# Minibinder mutations against a flavodoxin domain-containing protein

The target is a flavodoxin domain-containing protein from the Terrabacteria group.

Target sequence: MNQKNLAIRYFSKTGSIKKLAEAMAKQIHVEALDVTHPVSKADILFLGASVYWFGLDPSVKEFVKTLRPEQVKKVVIFSTSAFMERAYSELKELLEKQHIEVVTRHFYCHDRFLYFHPDCPTLEDVSDAMRFAKVLSEKLD

Starting binder: SLEEKKEKELKRVDEAGEGLEEKKEEFLKEAEKRRKDKSDDLKKNVKEMLEEFDKMFEKLKKRRKEVLAQN

Predicted starting complex, target first:
């Protein structure tokens, strides 16, 4: 049987990542769960988080420490931030310490911050995240 | 009118600058609470975030000049 096992996990302080994760989950027909839920097995894990003032939240770091390459083959990262895209590089570093492949293609959009990006994540950002999840779920091994 | 639109946009830019200053102050206060760890990672993070705040202030400064130059 050649079906892929897909999972979505997220950490969302403001709700923006949760909104993206739930839309992606609807698109690829899985449940989006936060990082307090372990992953027993996944061919592709979509992992969503934002970096706030001082880096990744401790719960995200704890979650990544539970992952093993025998259980999770690839991670696809999605994130939001107001200005800098920092989540991809920080998550990639943690995941590679666990010997897990991180897919280079990742999703990022802005979050709102004062005068900057007042409507983000927009409806178009959400639609783009759904399309991203569909494409990667189909194209990756 | 154009003058009214310029005044409104200048107010928006100035209010954004005040809000940005408040957020920078919040960031620095939170960074001070964490300074007890004295980690190199914290110093790097603080430096990078201050650079981002500077970039944001520069964008507002440029926008203000653009609005003032409109006819």
């Amino acid at each position: 049987m050649n079906q892929k096992n897909l999972a979505i996990r997220y950490f969302s302080k403001t709700g923006s990542i949760k909104k993206l994760a739930e839309a992606m989950a609807k698109q690829i027909h899985v449940e989006a769960l936060d990082v307090t839920h372990p992953v027993s097995k996944a061919d592709i894990l979509f992992l969503g988080a934002s970096v706030y003032w001082f880096g990744l939240d401790p719960s995200v770091k704890e979650f990544v420490k539970t992952l093993r390459p025998e259980q999770v083959k690839k991670v696809v990262i999605f994130s939001t931030s107001a200005f800098m895209e920092r989540a991809y590089s920080e998550l990639k570093e943690l995941l590679e310490k666990q010997h897990i492949e991180v897919v280079t293609r990742h999703f990022y959009c802005h979050d709102r911050f004062l005068y900057f990006h007042p409507d983000c994540p927009t409806l178009e950002d959400v639609s783009d995240a759904m399309r991203f999840a569909k494409v990667l779920s189909e194209k990756l091994d | 009118s154009l003058e009214e639109k310029k005044e409104k946009e200048l107010k928006r830019v100035d209010e954004a600058g005040e809000g940005l200053e408040e957020k920078k102050e919040e960031f620095l206060k939170e960074a001070e609470k964490r300074r007890k760890d004295k980690s190199d990672d914290l110093k790097k993070n603080v430096k990078e975030m201050l650079e981002e705040f500077d970039k944001m202030f520069e964008k507002l400064k440029k926008r203000r000049k653009e609005v003032l130059a409109q006819n």

However plausible they seem, all structures and binding effects here are computed, not measured.

## The middle of the binder's helices

Q: How is the favourability of binding affected by isoleucine in place of Met49 and alanine in place of Glu52, both in the binder's second helix?

A: Predicted binding is about the same. Neither design settles into a reliable pose, so there are no contacts to compare. The starting binder remains the running best.

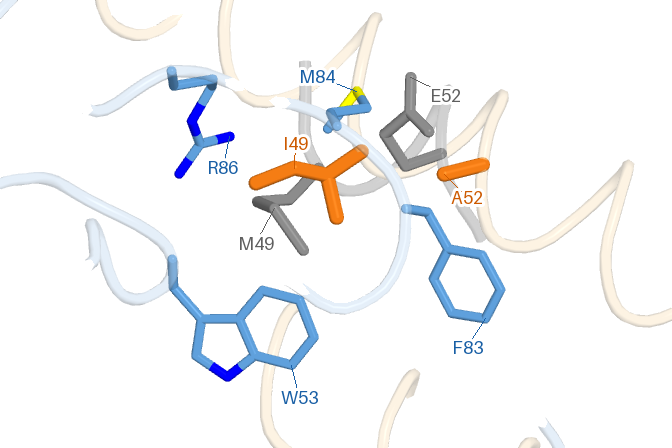
Ile49 and Ala52 with target Trp53, Phe83, Met84 and Arg86, showing old side chains in gray, new ones in orange and target residues in blue. Throughout, dashed lines are the polar contacts of just the one model drawn; the text goes by what most predictions agree on, which may be fewer bonds.

Q: Give a verdict on leucine in place of Ala31, in the first helix, with arginine in place of Met49: tighter, looser or the same?

A: Looser, by prediction. The pose is still uncertain, so contacts cannot explain the drop. Both mutations are discarded.

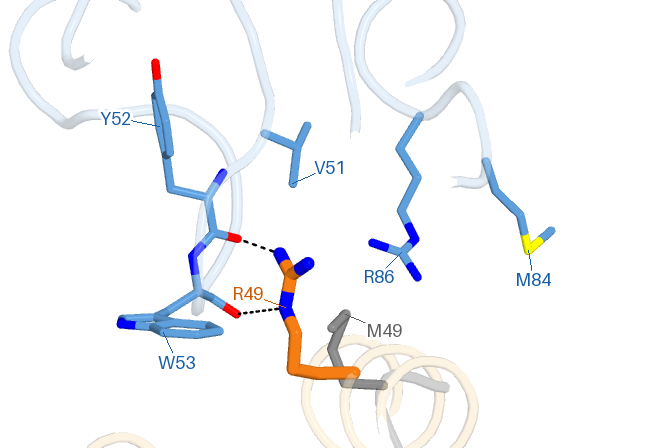
Arg49 with target Tyr52, Trp53, Met84 and Arg86.

Q: With arginine in place of Asn45 and valine in place of Met49, would the binder lose grip?

A: No, its predicted grip tightens, and a well-defined pose appears. Arg45, in the second helix, lies against target Trp53 and Phe54 and forms a salt bridge with target Glu90, despite the nearby positive charge of target Arg86. Val49 touches target Trp53 and Met84. Arginine's long stem and charged tip plausibly suit aromatic rings beside an acid, though either mutation could be responsible. This variant becomes the running best.

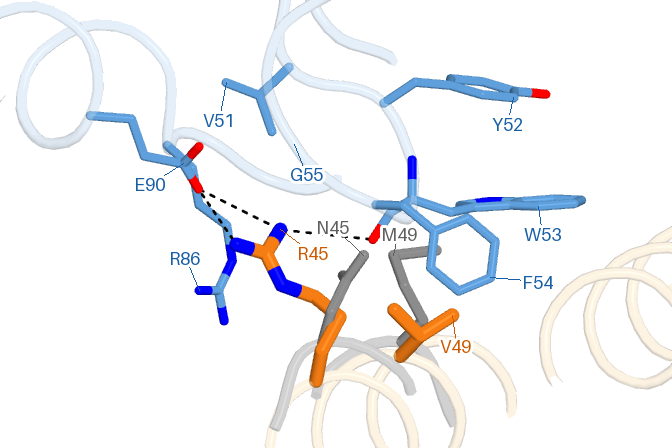
Arg45 and Val49 with target Trp53, Phe54, Arg86 and Glu90.

Q: What does serine in place of Arg34 do to the favourability of binding?

A: It goes down in the model, and the pose becomes uncertain. Arg34, in the first helix, rests against target Phe54. Serine is probably too short to cover that ring, and Arg34 stays.

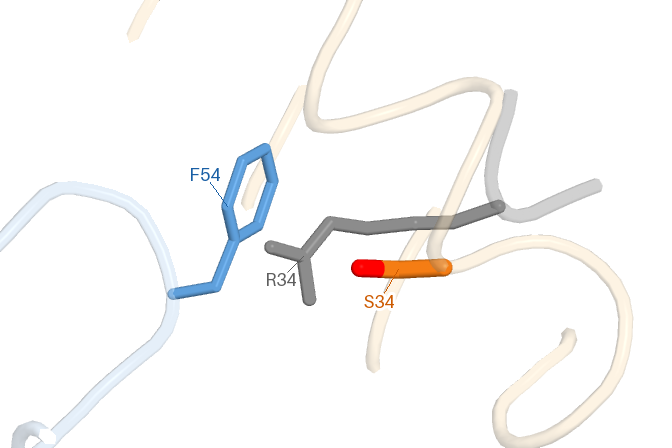
Ser34 with target Phe54.

Q: Is binding tighter, looser or the same with alanine in place of Val49?

A: About the same, as predicted. Alanine keeps valine's contact with target Trp53 but gives up target Met84, suggesting that this extra reach matters little. The running best keeps valine.

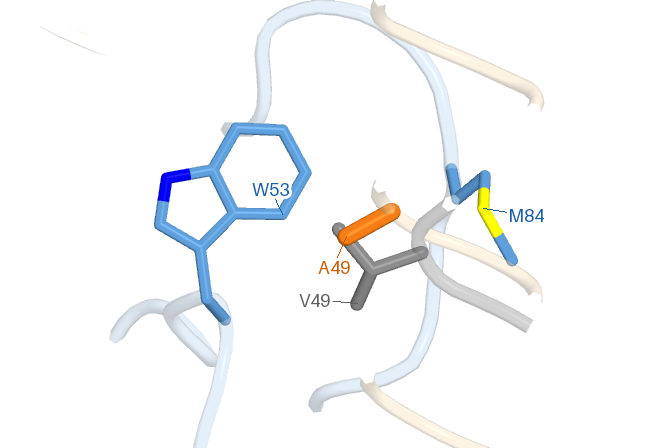
Ala49 with target Trp53 and Met84.

## Along the target's aromatic loops

Q: Would glycine in place of Ala16 cost the binder grip?

A: No, its grip is expected to tighten. Ala16, in the first helix, sits against target Tyr115, whereas glycine only grazes target Leu114 and Tyr115. The contacts do not explain the gain, though removing a methyl group might ease crowding. Gly16 joins the running best.

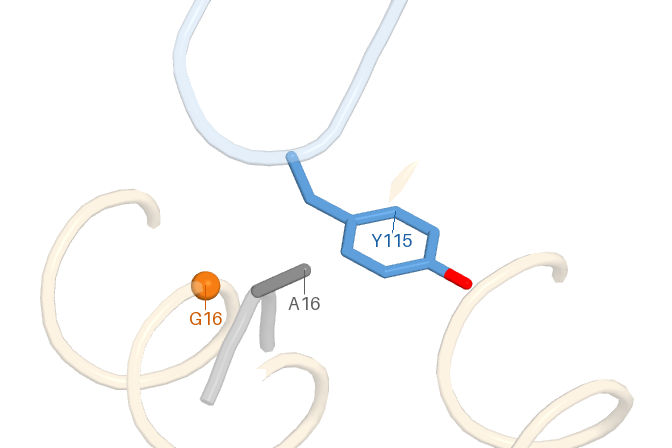
Gly16 with target Tyr115.

Q: How does the favourability of binding respond to tyrosine in place of Phe27 and glutamate in place of Arg45?

A: The prediction is that it goes down. Tyr27, in the first helix, keeps phenylalanine's contacts with target Trp53 and Phe54. Glu45 trades the salt bridge to target Glu90 for one to Arg86, and hydrogen-bonds to the target backbone at Phe54 and Gly55 instead of Trp53. Binder Lys23, Glu26 and position 45 all leave target Trp53, and binder Glu48 loses its bridge to target Arg86. The new bridge may merely displace an old one. Neither mutation is kept.

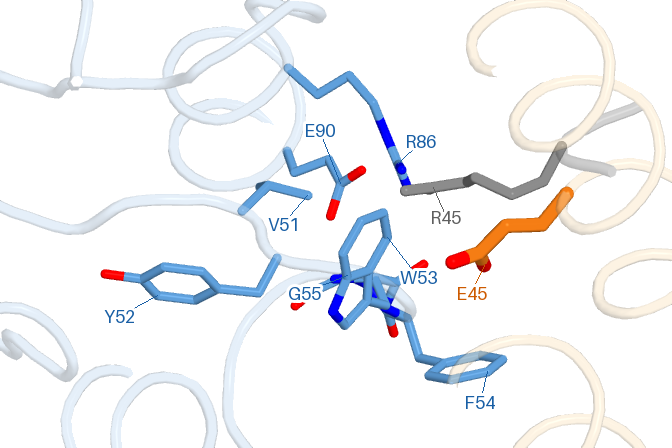
Glu45 with target Trp53, Phe54, Gly55, Arg86 and Glu90.

Q: What is the verdict on threonine in place of Glu30 with tryptophan in place of the binder's Phe53?

A: Much looser in the model, with no dependable pose. In the running best, Glu30 in the first helix touches target Phe54, and Phe53 in the second touches target Trp53. Threonine may lack reach, or tryptophan may be too bulky, but this variant cannot separate the two. It is discarded.

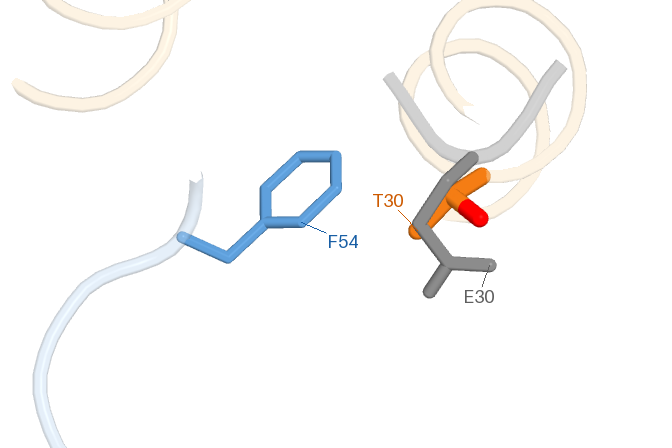
Thr30 with target Phe54.

Q: Given glutamate in place of Lys23 and aspartate in place of Glu48, would the binder lose grip?

A: No, the computed grip tightens. Lys23, in the first helix, lies against target Trp53 and Phe113. Glutamate keeps the Phe113 contact and hydrogen-bonds to Trp53, whose ring NH is a natural partner for a carboxylate. Asp48, in the second helix, preserves the salt bridge to target Arg86, while binder Glu26 leaves target Trp53. The hydrogen bond is a plausible, unproven source of the gain. Both mutations enter the running best.

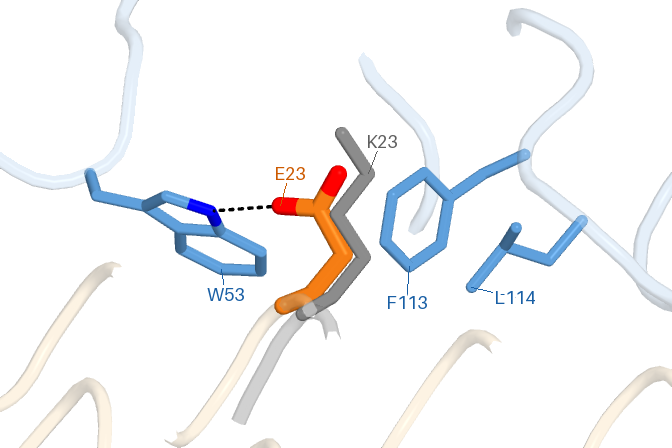
Glu23 with target Trp53, Phe113 and Leu114.

Q: How is the favourability of binding affected by phenylalanine in place of Lys55?

A: It is predicted to go up. Lys55, in the second helix, has no lasting target contact, but phenylalanine settles against target Phe83, probably burying more nonpolar surface. Binder Lys59 also reaches that ring, and the salt bridge to target Arg86 passes from binder Asp48 to Glu52. Phe55 is carried forward.

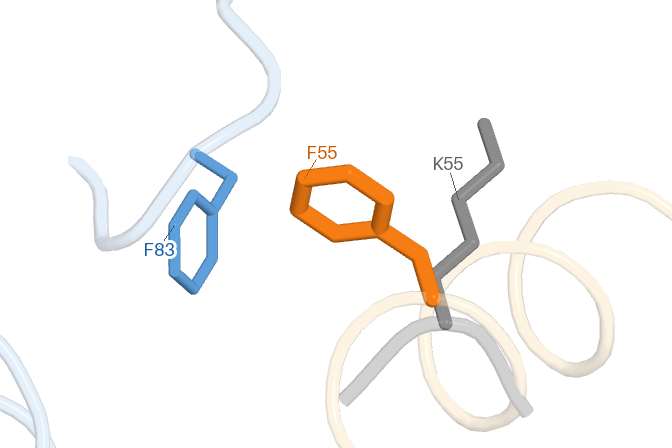
Phe55 with target Phe83.

## Around the target's Phe54 and Leu114

Q: Tighter, looser or the same: lysine in place of Arg12 with asparagine in place of Arg45?

A: Much looser, by prediction. Lys12, in the first helix, touches target Tyr115 as arginine does. Asn45 keeps the hydrogen bond to the backbone of target Trp53 but loses both target Phe54 and the Glu90 salt bridge. That points to position 45, without clearing Lys12. Both arginines stay.

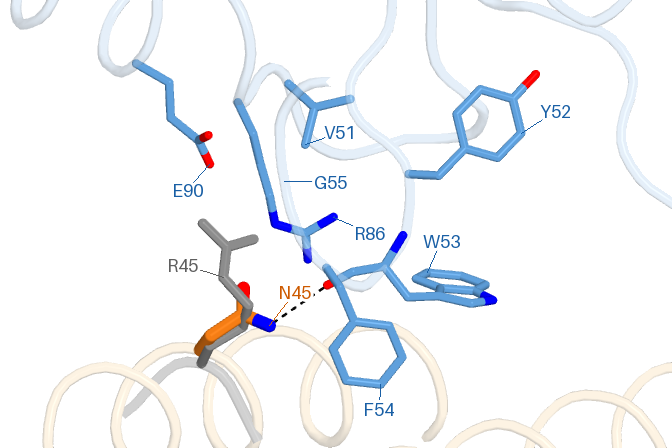
Asn45 with target Trp53, Phe54, Arg86 and Glu90.

Q: Would a variant with phenylalanine in place of Leu20 and valine in place of Leu42 lose grip?

A: Yes, its predicted grip loosens greatly. Phe20, in the first helix, keeps leucine's contacts with target Phe113 and Leu114 and adds Phe116. However, the shorter Val42, in the second helix, no longer reaches target Phe54, and binder Lys59 leaves target Phe83. The added contact may not repay those losses, or the larger ring may shift the fit. Both leucines stay.

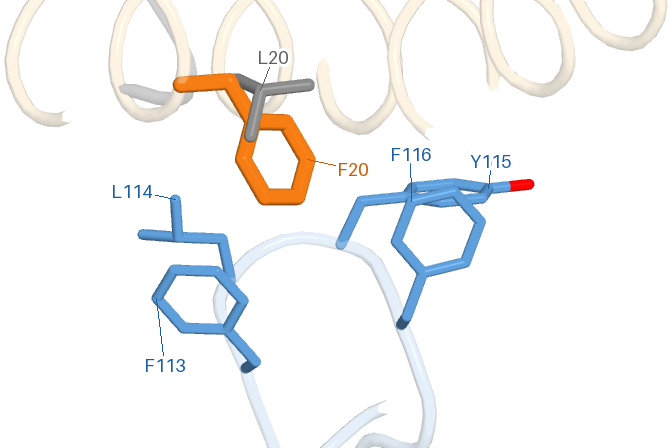
Phe20 with target Phe113, Leu114, Tyr115 and Phe116.

Q: What happens to the favourability of binding with leucine in place of Phe27 and valine in place of Arg45?

A: It falls steeply in the model. Leu27 still touches target Trp53 and Phe54, though without an aromatic ring. Val45 touches target Phe54, but its nonpolar side chain cannot supply arginine's hydrogen bond or salt bridge. Binder Arg63 also leaves target Tyr115. Either mutation could contribute, and neither is kept.

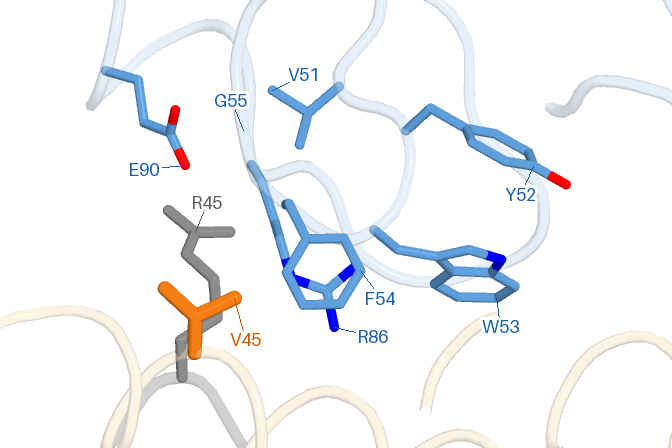
Val45 with target Trp53, Phe54, Arg86 and Glu90.

Q: Give a verdict on tyrosine in place of Phe27 alone: tighter, looser or the same?

A: Looser, as computed. The ring still meets target Trp53 and Phe54, but binder Arg45 loses its hydrogen bond to the Trp53 backbone and moves away from target Arg86. The added hydroxyl may disturb this cluster, so tyrosine could also have contributed to the earlier drop with Glu45. Phe27 stays.

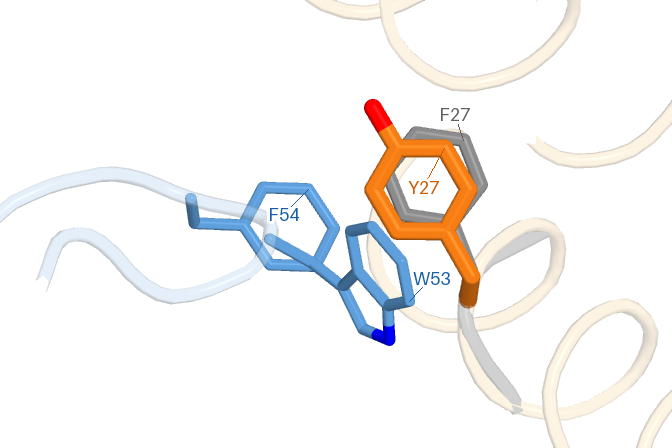
Tyr27 with target Trp53 and Phe54.

Q: With histidine in place of Arg45 and glutamine in place of Met56, would the binder lose grip?

A: Yes, its modelled grip loosens greatly, and no reliable pose remains. Histidine, shorter and usually neutral, is unlikely to replace arginine's bridge to target Glu90. Met56, in the second helix, nestles among target Phe83, Phe113 and Phe116, where a polar amide probably fits poorly. Their effects cannot be separated, and both mutations are discarded.

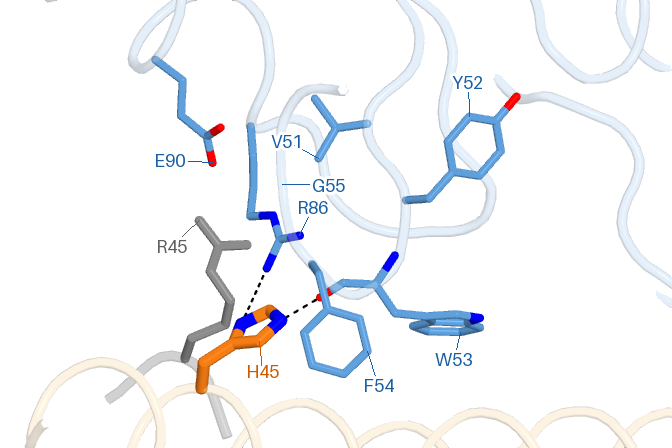
His45 with target Trp53, Phe54, Arg86 and Glu90.

Q: How is the favourability of binding affected by methionine in place of both Leu20 and Ala31?

A: It is predicted to drop sharply. Met20 keeps target Leu114 but loses Phe113. Met31 touches target Phe54 as alanine does, while binder Leu42 loses that ring and binder Arg45 shifts away from target Arg86. The bulk at position 31 may push its neighbours aside, though Met20 could also be responsible. The running best is unchanged.

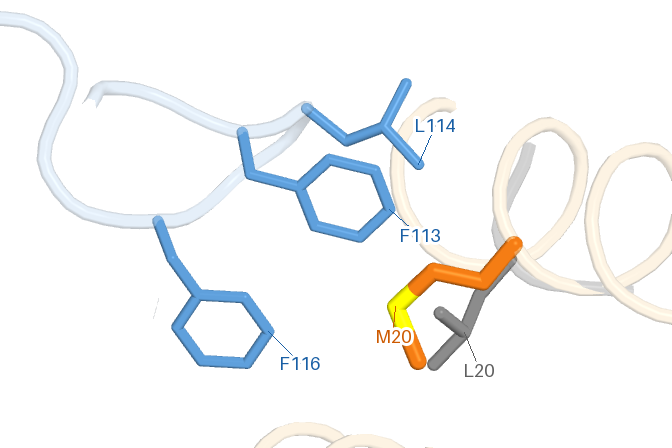
Met20 with target Phe113, Leu114 and Phe116.

## What this target wants from a binder

The overall best design carries Gly16, Glu23, Arg45, Asp48, Val49 and Phe55. It has a well-defined modelled interface and is predicted to bind far better than the start.

Final binder: SLEEKKEKELKRVDEGGEGLEEEKEEFLKEAEKRRKDKSDDLKKRVKDVLEEFDFMFEKLKKRRKEVLAQN

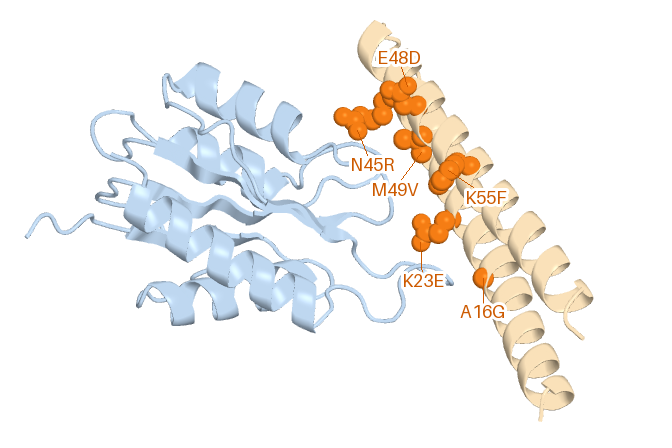
The final complex, with the target in pale blue, the binder in pale orange and side chains that differ from the start as orange spheres.

The predictions favor covering the target's aromatic loops. Around target Trp53 and Phe54, they favor phenylalanine at binder positions 27 and 53, long side chains at 30, 34 and 42, a small one at 31, and valine or alanine at 49. Binder Arg45 combines ring packing, a backbone hydrogen bond and a salt bridge to target Glu90. Every variant replacing it fares worse, though each carries another mutation. Binder Glu23 hydrogen-bonds to target Trp53, and an acid at 48 or 52 pairs with target Arg86.

Across target Phe83, Phe113, Leu114 and Phe116, the models favor nonpolar side chains, namely binder Leu20, Phe55, Met56 and Leu60, supported by the stem of Lys59. Binder Glu9 and Arg63 hydrogen-bond to target Tyr115, Arg12 and Val13 lie against it, and glycine is preferred to alanine at nearby position 16.

Single mutations argue against serine at binder position 34 and tyrosine at 27. On the less certain evidence of paired mutations, the predictions also discourage replacing Arg45 or Leu20, shortening Glu30 or Leu42, enlarging Ala31 or Phe53, and putting a polar side chain at 56.